Designing an antibody Fv against a cytoplasmic protein

The target is a cytoplasmic protein, or possibly one domain of it: MRDNDPLVTNPELYTLIFENDRVRVLRYLDHPGDRTAPHSHPDSVMVTLSDFTRRITAGEREVEVDLPAGQARWVAAQQHAGENIGTSRTHSIFIELKEPQPAHLTTPIDTIGPTSH

The starting Fv, numbered sequentially along each chain: VH: DVQLQESGPSLVKPSQTLSLTCSVTGDSITRLRWSWIRKFPGNRLEYMGYVGRRGNTYYNPSLKSRISITRDTSKNQYYLDLNSVTTEDTATYYCANLNLDYWGQGTLVTVSA VL: DIVLTQSPATLSVTPGNSVSLSCRASQSIEDLLHWYQQKSHESPRLLIKFANLLQSGIPSRFSGSGSGTDFTLSINSVETEDFGMYFCQQDDSAPKTFGGGTKLEIK

Computed backbone of the complex, before any changes:
């Protein structure tokens, strides 16, 4: 059990849906004004189930993310915290990958969250 | 394991303030958000509100002018104050975490002249 | 507030038979519906989250289904320990609200 695991750091907001040898699938649910403690995700696909607006921070960097329901987005491995700054709930599914990151990626992928370039 | 225990008077007179304490053991109350719920005679449940990690609160609009939920992190306790009670506030009062998966045993409070 | 209507109010069953309990929401709440059991003189016990996610330690004879406005809790082969009150609760909109309950009793 890792200290920065979302299920440990944010047990009110993340719920385990299922887990196998290849993926772990989490539900994330919050309401306006909710904030997470800092936590880590591996490379993940996030599927949005609601429209939402969030402030996502990593260290001193932050971005604001405004997404409609029904999207699938890449979340590169990162440690971050988030706040619901919108007027509706944040409801999403994270599909966390257990395979290691490839040494090189040949195709750029846009990611959710602050980037370092 | 997290355990919750309600305490306070079982009888309160109309127009007084109902004050209850929830004692939490097995974890620090600063890690989660903490709720009050009540169950009226006839099995109707009402979510009353919560106190959050930074001391921020949410109150059910039906109770907004009468309810206060506070906490004392040094005692690992949180509190319900319900002002200006009437006989219609007679209920079993529960403390619980925000997601309602840990509940106290409940305490019956009767409001009677 | 979102109103949850549970039916029937009372359900009498012989142990060994299967039952279904209904919860209907006044507007769509997607799958944000949870089920609780409460026996006499006990606190509510969470059975199912998010309409169909069975909680750890809950017997597999319990299951849930539905989305939107219509939800069902099913108990396959009711056991004597299952008698008591059952409540649904929604988490879509504040305040959290509960159904009026279904009493499951021995026939």
């Amino acid at each position: 059990m890792r200290d920065n695991d979302p299920l440990v750091t944010n047990p009110e907001l993340y719920t385990l849906i299922f887990e196998n040898d290849r993926v772990r699938v989490l539900r994330y649910l919050d309401h306006p004004g909710d904030r997470t403690a800092p936590h880590s995700h591996p490379d993940s696909v996030m599927v949005t189930l609601s429209d939402f607006t969030r402030r996502i921070t990593a260290g001193e960097r932050e971005v604001e993310v405004d997404l409609p329901a029904g999207q699938a987005r890449w979340v590169a491995a990162q440690q971050h915290a988030g706040e619901n700054i919108g007027t509706s709930r944040t409801h999403s599914i994270f599909i966390e990958l257990k395979e290691p990151q490839p040494a090189h990626l040949t195709t750029p992928i846009d990611t959710i969250g602050p980037t370092s370039h | 394991d997290v355990q919750l225990q309600e305490s306070g008077p079982s009888l309160v007179k109309p127009s007084q303030t109902l004050s209850l304490t929830c004692s939490v053991t097995g974890d620090s109350i600063t890690r989660l958000r903490w709720s009050w719920i009540r169950k009226f005679p006839g099995n109707r449940l009402e979510y009353m509100g919560y106190v959050g990690r930074r001391g921020n609160t949410y109150y059910n609009p039906s109770l907004k002018s009468r309810i206060s939920i506070t906490r004392d992190t040094s005692k690992n306790q949180y509190y319900l104050d319900l002002n200006s009670v009437t006989t219609e506030d007679t209920a079993t009062y529960y403390c619980a975490n925000l997601n309602l998966d840990y509940w106290g045993q409940g305490t019956l409070v009767t409001v009677s002249a | 507030d979102i109103v949850l209507t549970q039916s029937p109010a009372t359900l009498s069953v012989t142990p060994g038979n299967s039952v279904s309990l209904s919860c209907r929401a006044s507007q769509s709440i997607e799958d944000l519906l949870h089920w609780y059991q409460q026996k006499s003189h006990e606190s509510p016990r969470l059975l199912i989250k998010f309409a169909n996610l069975l909680q750890s330690g809950i017997p597999s004879r319990f299951s849930g289904s539905g989305s939107g406005t219509d939800f069902t809790l099913s108990i396959n082969s009711v056991e004597t320990e299952d008698f008591g009150m059952y409540f649904c609760q929604q988490d879509d909109s504040a305040p959290k609200t509960f159904g009026g309950g279904t009493k499951l009793e021995i026939k």

All structures and binding outcomes here are computed, and none is measured.

1. Predicted binding after light-chain Glu30 to Asp is on par with that of the template, which at this stage is the starting Fv. Both acids form a salt bridge from CDR-L1 to target Arg89, so shortening the side chain preserves the charge pair. Light-chain Leu32 also picks up packing against target His91, without apparent benefit. The template keeps Glu30.

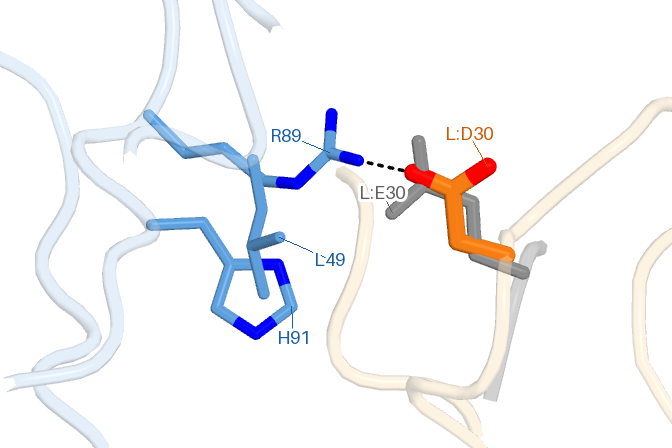
Light-chain Glu30 to Asp beside target Leu49, Arg89 and His91, with the old side chain gray, the new one orange and target residues blue. Each close-up shows one of several predicted models, with close polar atoms joined by dashes; some don't hold up in repeat predictions, and the text doesn't count them.

2. With heavy-chain Leu32 to Gly, heavy-chain Leu98 to Ser and light-chain Glu30 to Arg, the predicted hold on the target loosens sharply. The candidate cannot be placed reliably, so only the old contacts guide us. Both leucines lie against target Glu12, with Leu32 also reaching Pro11, and small replacements would give up that surface. Arg30 would put a positive charge opposite target Arg89. Any of these could contribute, and none is kept.

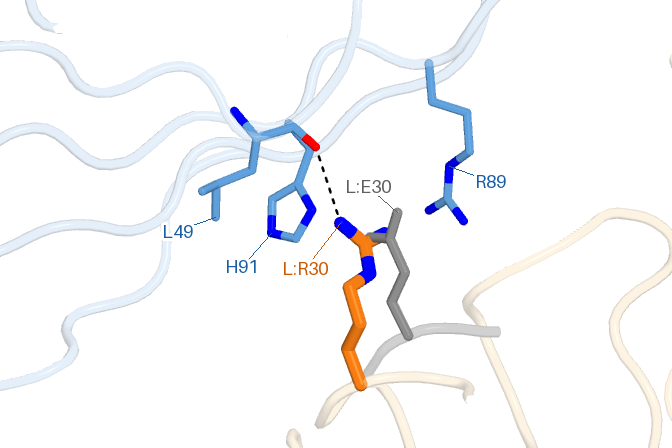
Light-chain Glu30 to Arg, with target Leu49, Arg89 and His91.

3. This candidate carries light-chain Leu32 to Ile and is predicted to bind more readily. Leu32 rests on target Leu29 and Arg89; isoleucine keeps both and adds His91, suggesting that its branching suits this surface. Nearby, light-chain Glu30 gains a hydrogen bond to target His91 and light-chain Asp92 settles against Arg89, although heavy-chain Arg31 loses its hydrogen bond to the target Val8 backbone. The candidate becomes the template.

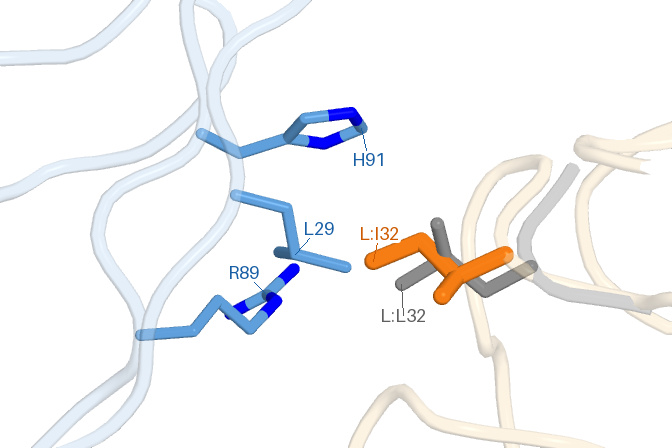
Light-chain Leu32 to Ile, with target Leu29, Arg89 and His91.

4. Mutating light-chain Phe50 to Lys would probably compromise binding severely. In the template, this CDR-L2 ring lies across target Thr15, Arg27 and Leu29, all on strands. The candidate has no dependable bound structure, but lysine presumably cannot replace that broad nonpolar face, and it would bring a positive charge close to Arg27. Phe50 stays.

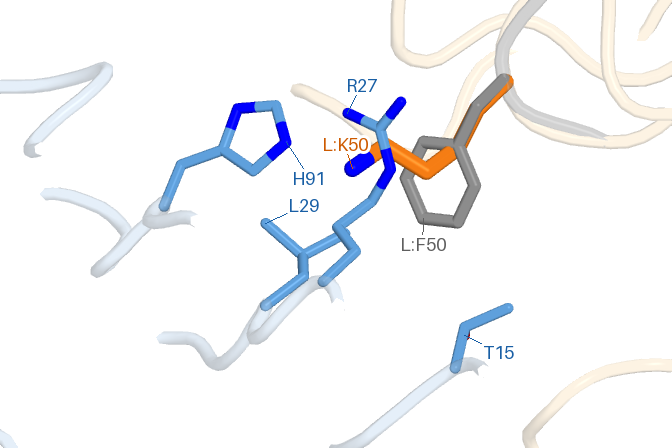
Light-chain Phe50 to Lys, laid onto the template's pose, with target Thr15, Arg27, Leu29 and His91.

5. Setting heavy-chain Leu32 to Tyr, heavy-chain Leu98 to Met and light-chain Phe50 to Met against the template, the predicted advantage lies heavily with the template. Again the binding mode is uncertain. The mutations alter both leucines that touch target Glu12 and remove the ring over Thr15, Arg27 and Leu29. Flexible methionine may be a poor substitute for that ring, but the heavy-chain changes could also be responsible.

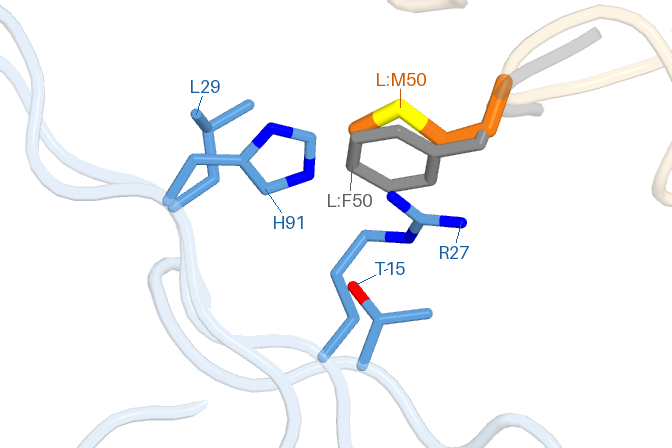
Light-chain Phe50 to Met, with target Thr15, Arg27, Leu29 and His91.

6. Modelled binding after heavy-chain Arg54 to Ser, light-chain Ile32 to Thr and light-chain Leu53 to His is far worse than the template's. Ser54 removes a like-charge approach to target Arg35, but also most of the packing there. Thr32 trades isoleucine's packing on target Leu29, Arg89 and His91 for a hydrogen bond to Arg89. His53 only grazes target Arg27, whereas leucine grazed Thr15, Leu16 and Ile17. Lost nonpolar contact at position 32 is a plausible cause, though it is not isolated. The candidate is dropped.

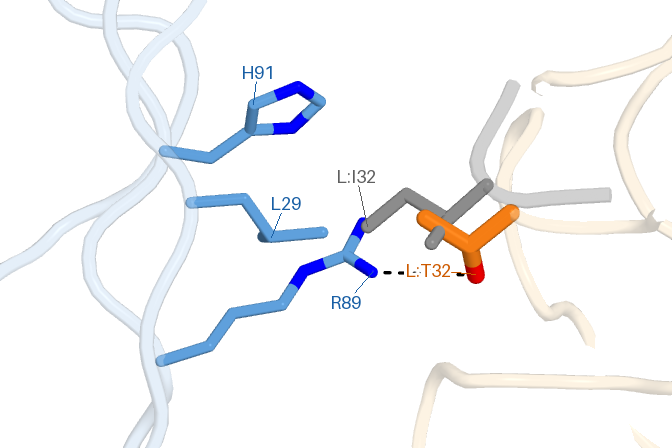
Light-chain Ile32 to Thr, with target Leu29, Arg89 and His91.

7. With light-chain Asp92 to Phe, the predicted hold on the target is essentially unchanged. Asp92, in CDR-L3, both lies against target Arg89 and forms a salt bridge with it; phenylalanine keeps only the packing. That charge pair looks dispensable, perhaps because light-chain Glu30 already pairs with the same arginine. The template retains Asp92.

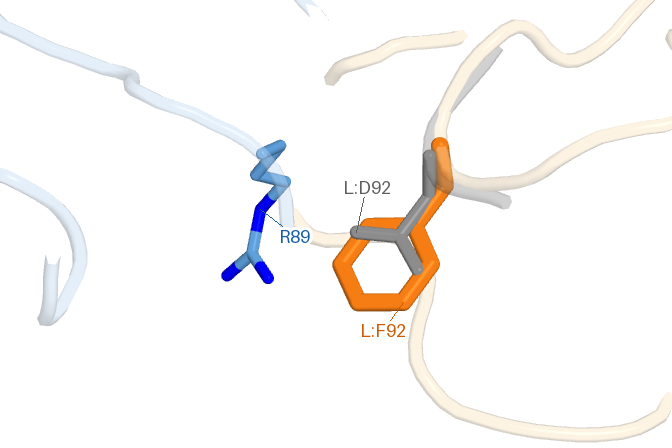
Light-chain Asp92 to Phe, with target Arg89.

8. Carrying heavy-chain Leu32 to Met, light-chain Ile32 to Leu and light-chain Asp91 to Gln, this candidate is expected to bind less readily. Met32 still meets target Glu12, and the restored leucine touches Leu29, Arg89 and His91. Gln91 keeps the backbone hydrogen bond to target His31 and adds packing on Leu29, while light-chain Asp92 loses its packing on Arg89. These contacts hardly explain the decline, although undoing the favorable isoleucine mutation may contribute. The template stands.

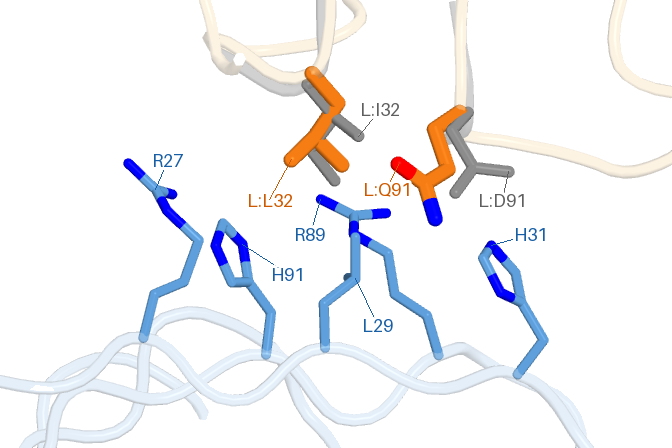
Light-chain Ile32 to Leu and Asp91 to Gln, with target Arg27, Leu29, His31, Arg89 and His91.

9. If heavy-chain Arg31 to Ser, Leu98 to Asp and Asn99 to Ser were made together, predicted binding would be about the same. Position 31 is marginal with either residue. In CDR-H3, Asp98 gives up leucine's contact with target Glu12, and the hydrogen bond from position 99 moves from the Glu12 backbone to that of Pro11. Heavy-chain Arg33 loses its salt bridge to Glu12, and light-chain Glu30 its hydrogen bond to His91. In return, heavy-chain Leu32 meets Pro11, and light-chain Lys49 packs and hydrogen-bonds with target Thr15. Gains and losses may cancel, and nothing is carried forward.

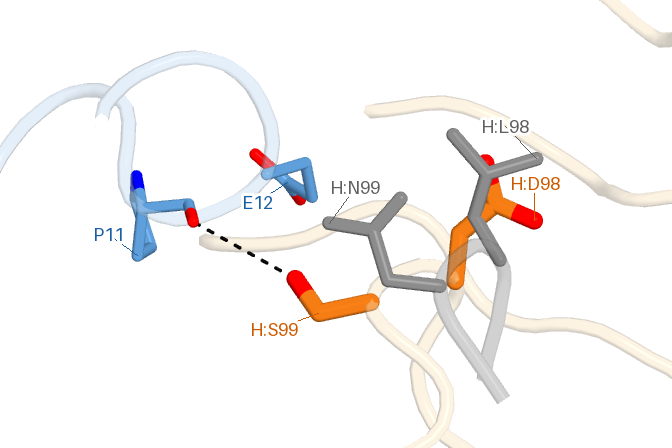
Heavy-chain Asn99 to Ser and Leu98 to Asp, with target Pro11 and Glu12.

10. Comparing light-chain Phe50 to Asp with the template, the prediction strongly favors the template. An acid might in principle pair with target Arg27, yet no credible complex emerges. Since either charge is very costly here, the likely requirement is the ring's nonpolar coverage of Thr15, Arg27 and Leu29. Phe50 is retained.

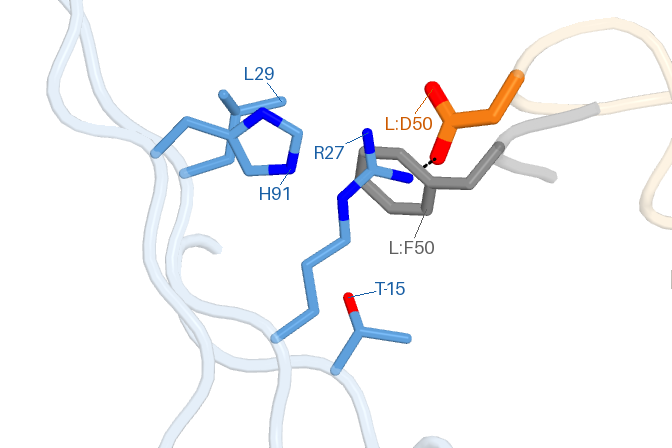
Light-chain Phe50 to Asp, with target Thr15, Arg27, Leu29 and His91.

11. Computed binding after heavy-chain Arg33 to Gly is worse than the template's. This CDR-H1 arginine lies along target Glu12 and forms salt bridges with Glu12 and Asp34, both in loops. Glycine preserves only the backbone hydrogen bond to Glu12, and new packing of heavy-chain Leu32 on target Pro11 does not make up the difference. A long, positive side chain appears to suit this acidic patch, and Arg33 stays.

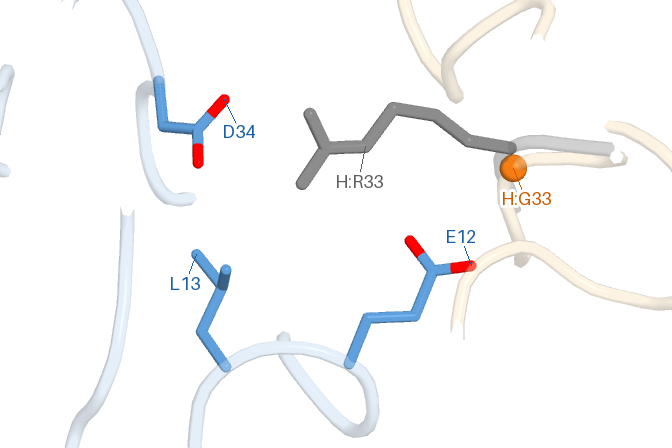
Heavy-chain Arg33 to Gly, with target Glu12, Leu13 and Asp34.

12. With light-chain Glu30 to Asp, now alongside Ile32, the predicted hold on the target tightens. The salt bridge to target Arg89 persists and the hydrogen bond to His91 disappears, so the contacts do not account for the gain. The same mutation was neutral beside Leu32, which suggests that the preferred length of the acid depends on its neighbors. Asp30 enters the template.

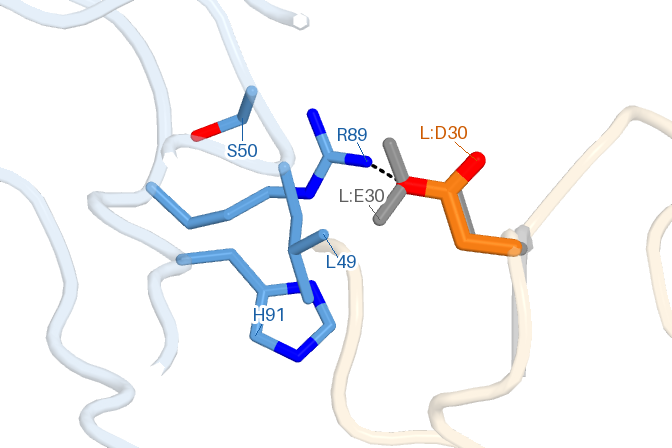
Light-chain Glu30 to Asp, with target Leu49, Ser50, Arg89 and His91.

13. The candidate bearing heavy-chain Leu98 to Tyr and light-chain Ala94 to Arg is predicted to bind more readily. Ala94 has no consistent contact, whereas arginine reaches from CDR-L3 to lie against target His31, hydrogen-bond to the Pro32 backbone and form a salt bridge with Asp34. Tyr98 only brushes target Glu12 and His31, loosening leucine's contact with Glu12. Heavy-chain Arg53 gains a hydrogen bond to the target Thr9 backbone, while heavy-chain Asn99 loses its bond to Glu12. Arg94 offers the more obvious explanation, but neither mutation is tested alone. Both join the template.

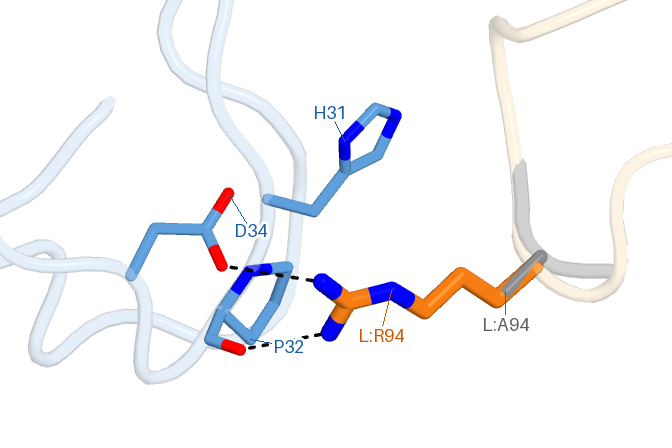
Light-chain Ala94 to Arg, with target His31, Pro32 and Asp34.

14. Mutating light-chain Asp92 to Ser would probably leave binding much as it is. Serine gives up the salt bridge and packing with target Arg89 and the backbone hydrogen bond to His31, staying only loosely in touch with either. Meanwhile, light-chain Asp30 gains a hydrogen bond to target His91. As with phenylalanine, the acid at position 92 seems optional. The template is unchanged.

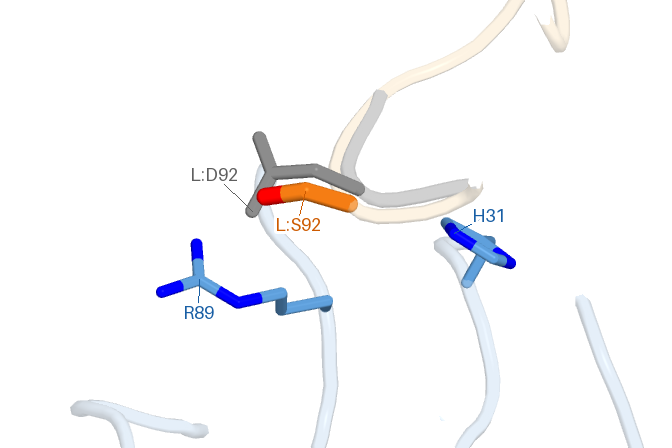
Light-chain Asp92 to Ser, with target His31 and Arg89.

15. Weighing heavy-chain Tyr98 to Phe, light-chain Asp30 to Asn and light-chain Phe50 to Tyr against the template, the prediction favors the template by a wide margin. Phe98 packs on target Glu12, and Tyr50 still covers Thr15, Arg27 and Leu29. Neutral Asn30, however, loses the salt bridge and merely skims target Leu49, Arg89 and His91, while light-chain Arg94 loses its hydrogen bond to Pro32. The missing charge is a reasonable suspect, though the added hydroxyl at position 50 cannot be cleared. None is kept.

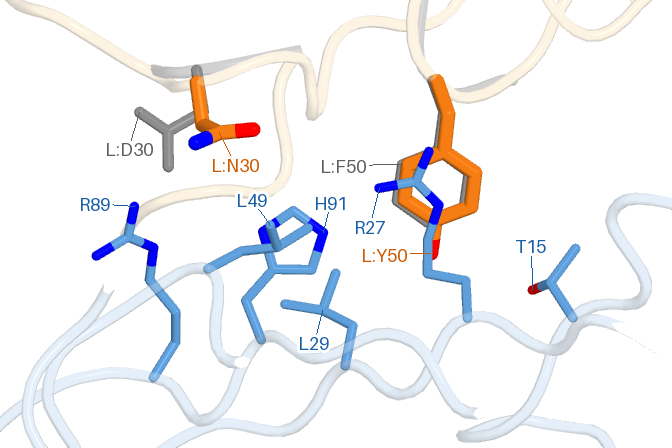
Light-chain Phe50 to Tyr and Asp30 to Asn, with target Thr15, Arg27, Leu29, Leu49, Arg89 and His91.

16. Predicted binding after light-chain Asn52 to Tyr and Ser93 to Glu matches the template's. Asn52, in CDR-L2, makes no lasting contact, and tyrosine just reaches target Ile17 and Arg27. Position 93 only brushes target His31 with either side chain. Both seem to lie at the rim of the interface, and neither mutation is adopted here.

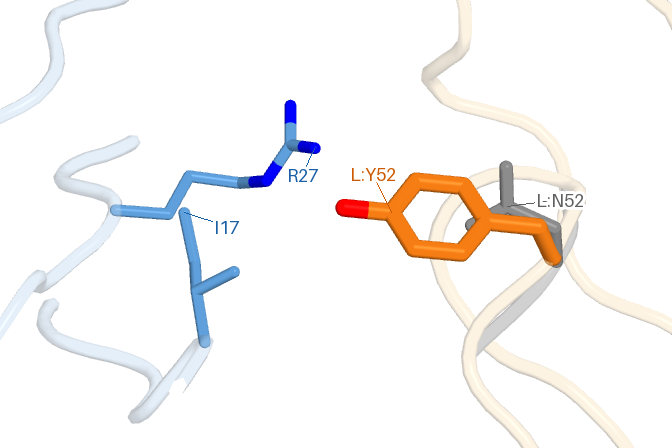
Light-chain Asn52 to Tyr, with target Ile17 and Arg27.

17. With light-chain Asn52 to Tyr, Leu53 to Met and Asp92 to Ser, the modelled hold on the target tightens. Tyr52 again grazes target Ile17 and Arg27, and Met53 extends leucine's light contact with Thr15 and Leu16 to those same residues. Ser92 relinquishes its predecessor's bonds to target His31 and Arg89, while light-chain Asp30 gains both packing and a hydrogen bond with His91. Ser92 was neutral alone, as was Tyr52 with Glu93, so the gain may come from Met53 or from the combination. All three enter the template.

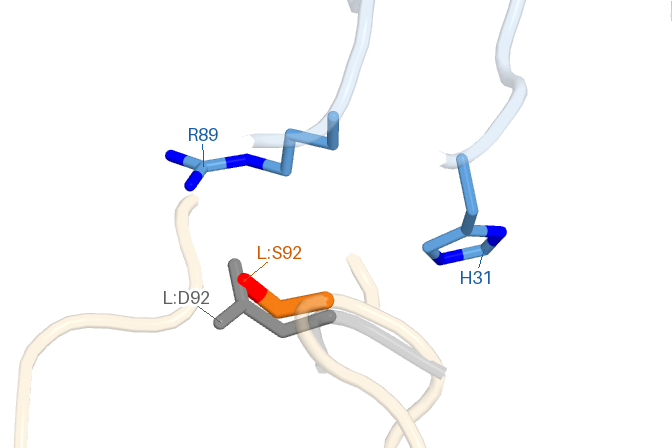
Light-chain Asp92 to Ser, with target His31 and Arg89.

18. Given light-chain Lys49 to His, the candidate is expected to bind as before. This framework position makes only glancing contact with target Thr15 in either form, which probably explains the indifference. Lys49 stays.

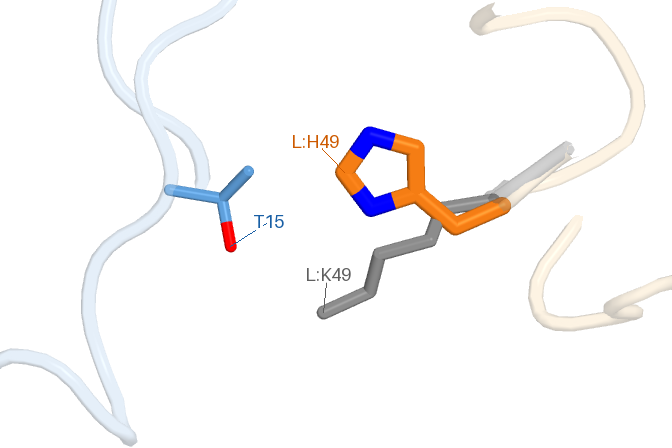
Light-chain Lys49 to His, with target Thr15.

The best design overall is candidate 17, which has a confidently modelled interface and is predicted to bind far better than the starting Fv. It carries heavy-chain Leu98 to Tyr and light-chain Glu30 to Asp, Leu32 to Ile, Asn52 to Tyr, Leu53 to Met, Asp92 to Ser and Ala94 to Arg.

Its sequence is: VH: DVQLQESGPSLVKPSQTLSLTCSVTGDSITRLRWSWIRKFPGNRLEYMGYVGRRGNTYYNPSLKSRISITRDTSKNQYYLDLNSVTTEDTATYYCANYNLDYWGQGTLVTVSA VL: DIVLTQSPATLSVTPGNSVSLSCRASQSIDDILHWYQQKSHESPRLLIKFAYMLQSGIPSRFSGSGSGTDFTLSINSVETEDFGMYFCQQDSSRPKTFGGGTKLEIK

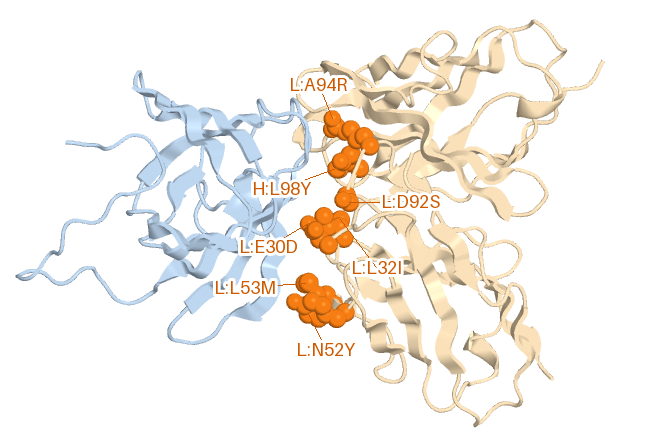
The whole final complex, with the target pale blue, the binder pale orange and side chains that differ from the start as orange spheres.

For this target, the predictions favor nonpolar packing on the strands, flanked by complementary charges. Light-chain position 50 wants phenylalanine over target Thr15, Arg27 and Leu29, and light-chain position 32 does best with isoleucine against Leu29 and His91. The target's arginines are met by acids, with light-chain Asp30 at Arg89 and light-chain Asp31, never varied, at Arg27. Its acidic loops favor arginine: heavy-chain Arg33 at Glu12 and Asp34, and probably light-chain Arg94 at Asp34. Heavy-chain Leu32 and Tyr98 add packing on Glu12, although their individual worth is unresolved. Light-chain position 92 tolerates quite different side chains, and the rim may benefit from Tyr52 with Met53.

The predictions argue most clearly against a charge at light-chain position 50 and against stripping away the heavy-chain Arg33 side chain. Losing the acid at light-chain position 30, putting a polar residue at light-chain position 32, or using methionine or tyrosine at position 50 also looks risky, though that evidence comes only from combined mutations.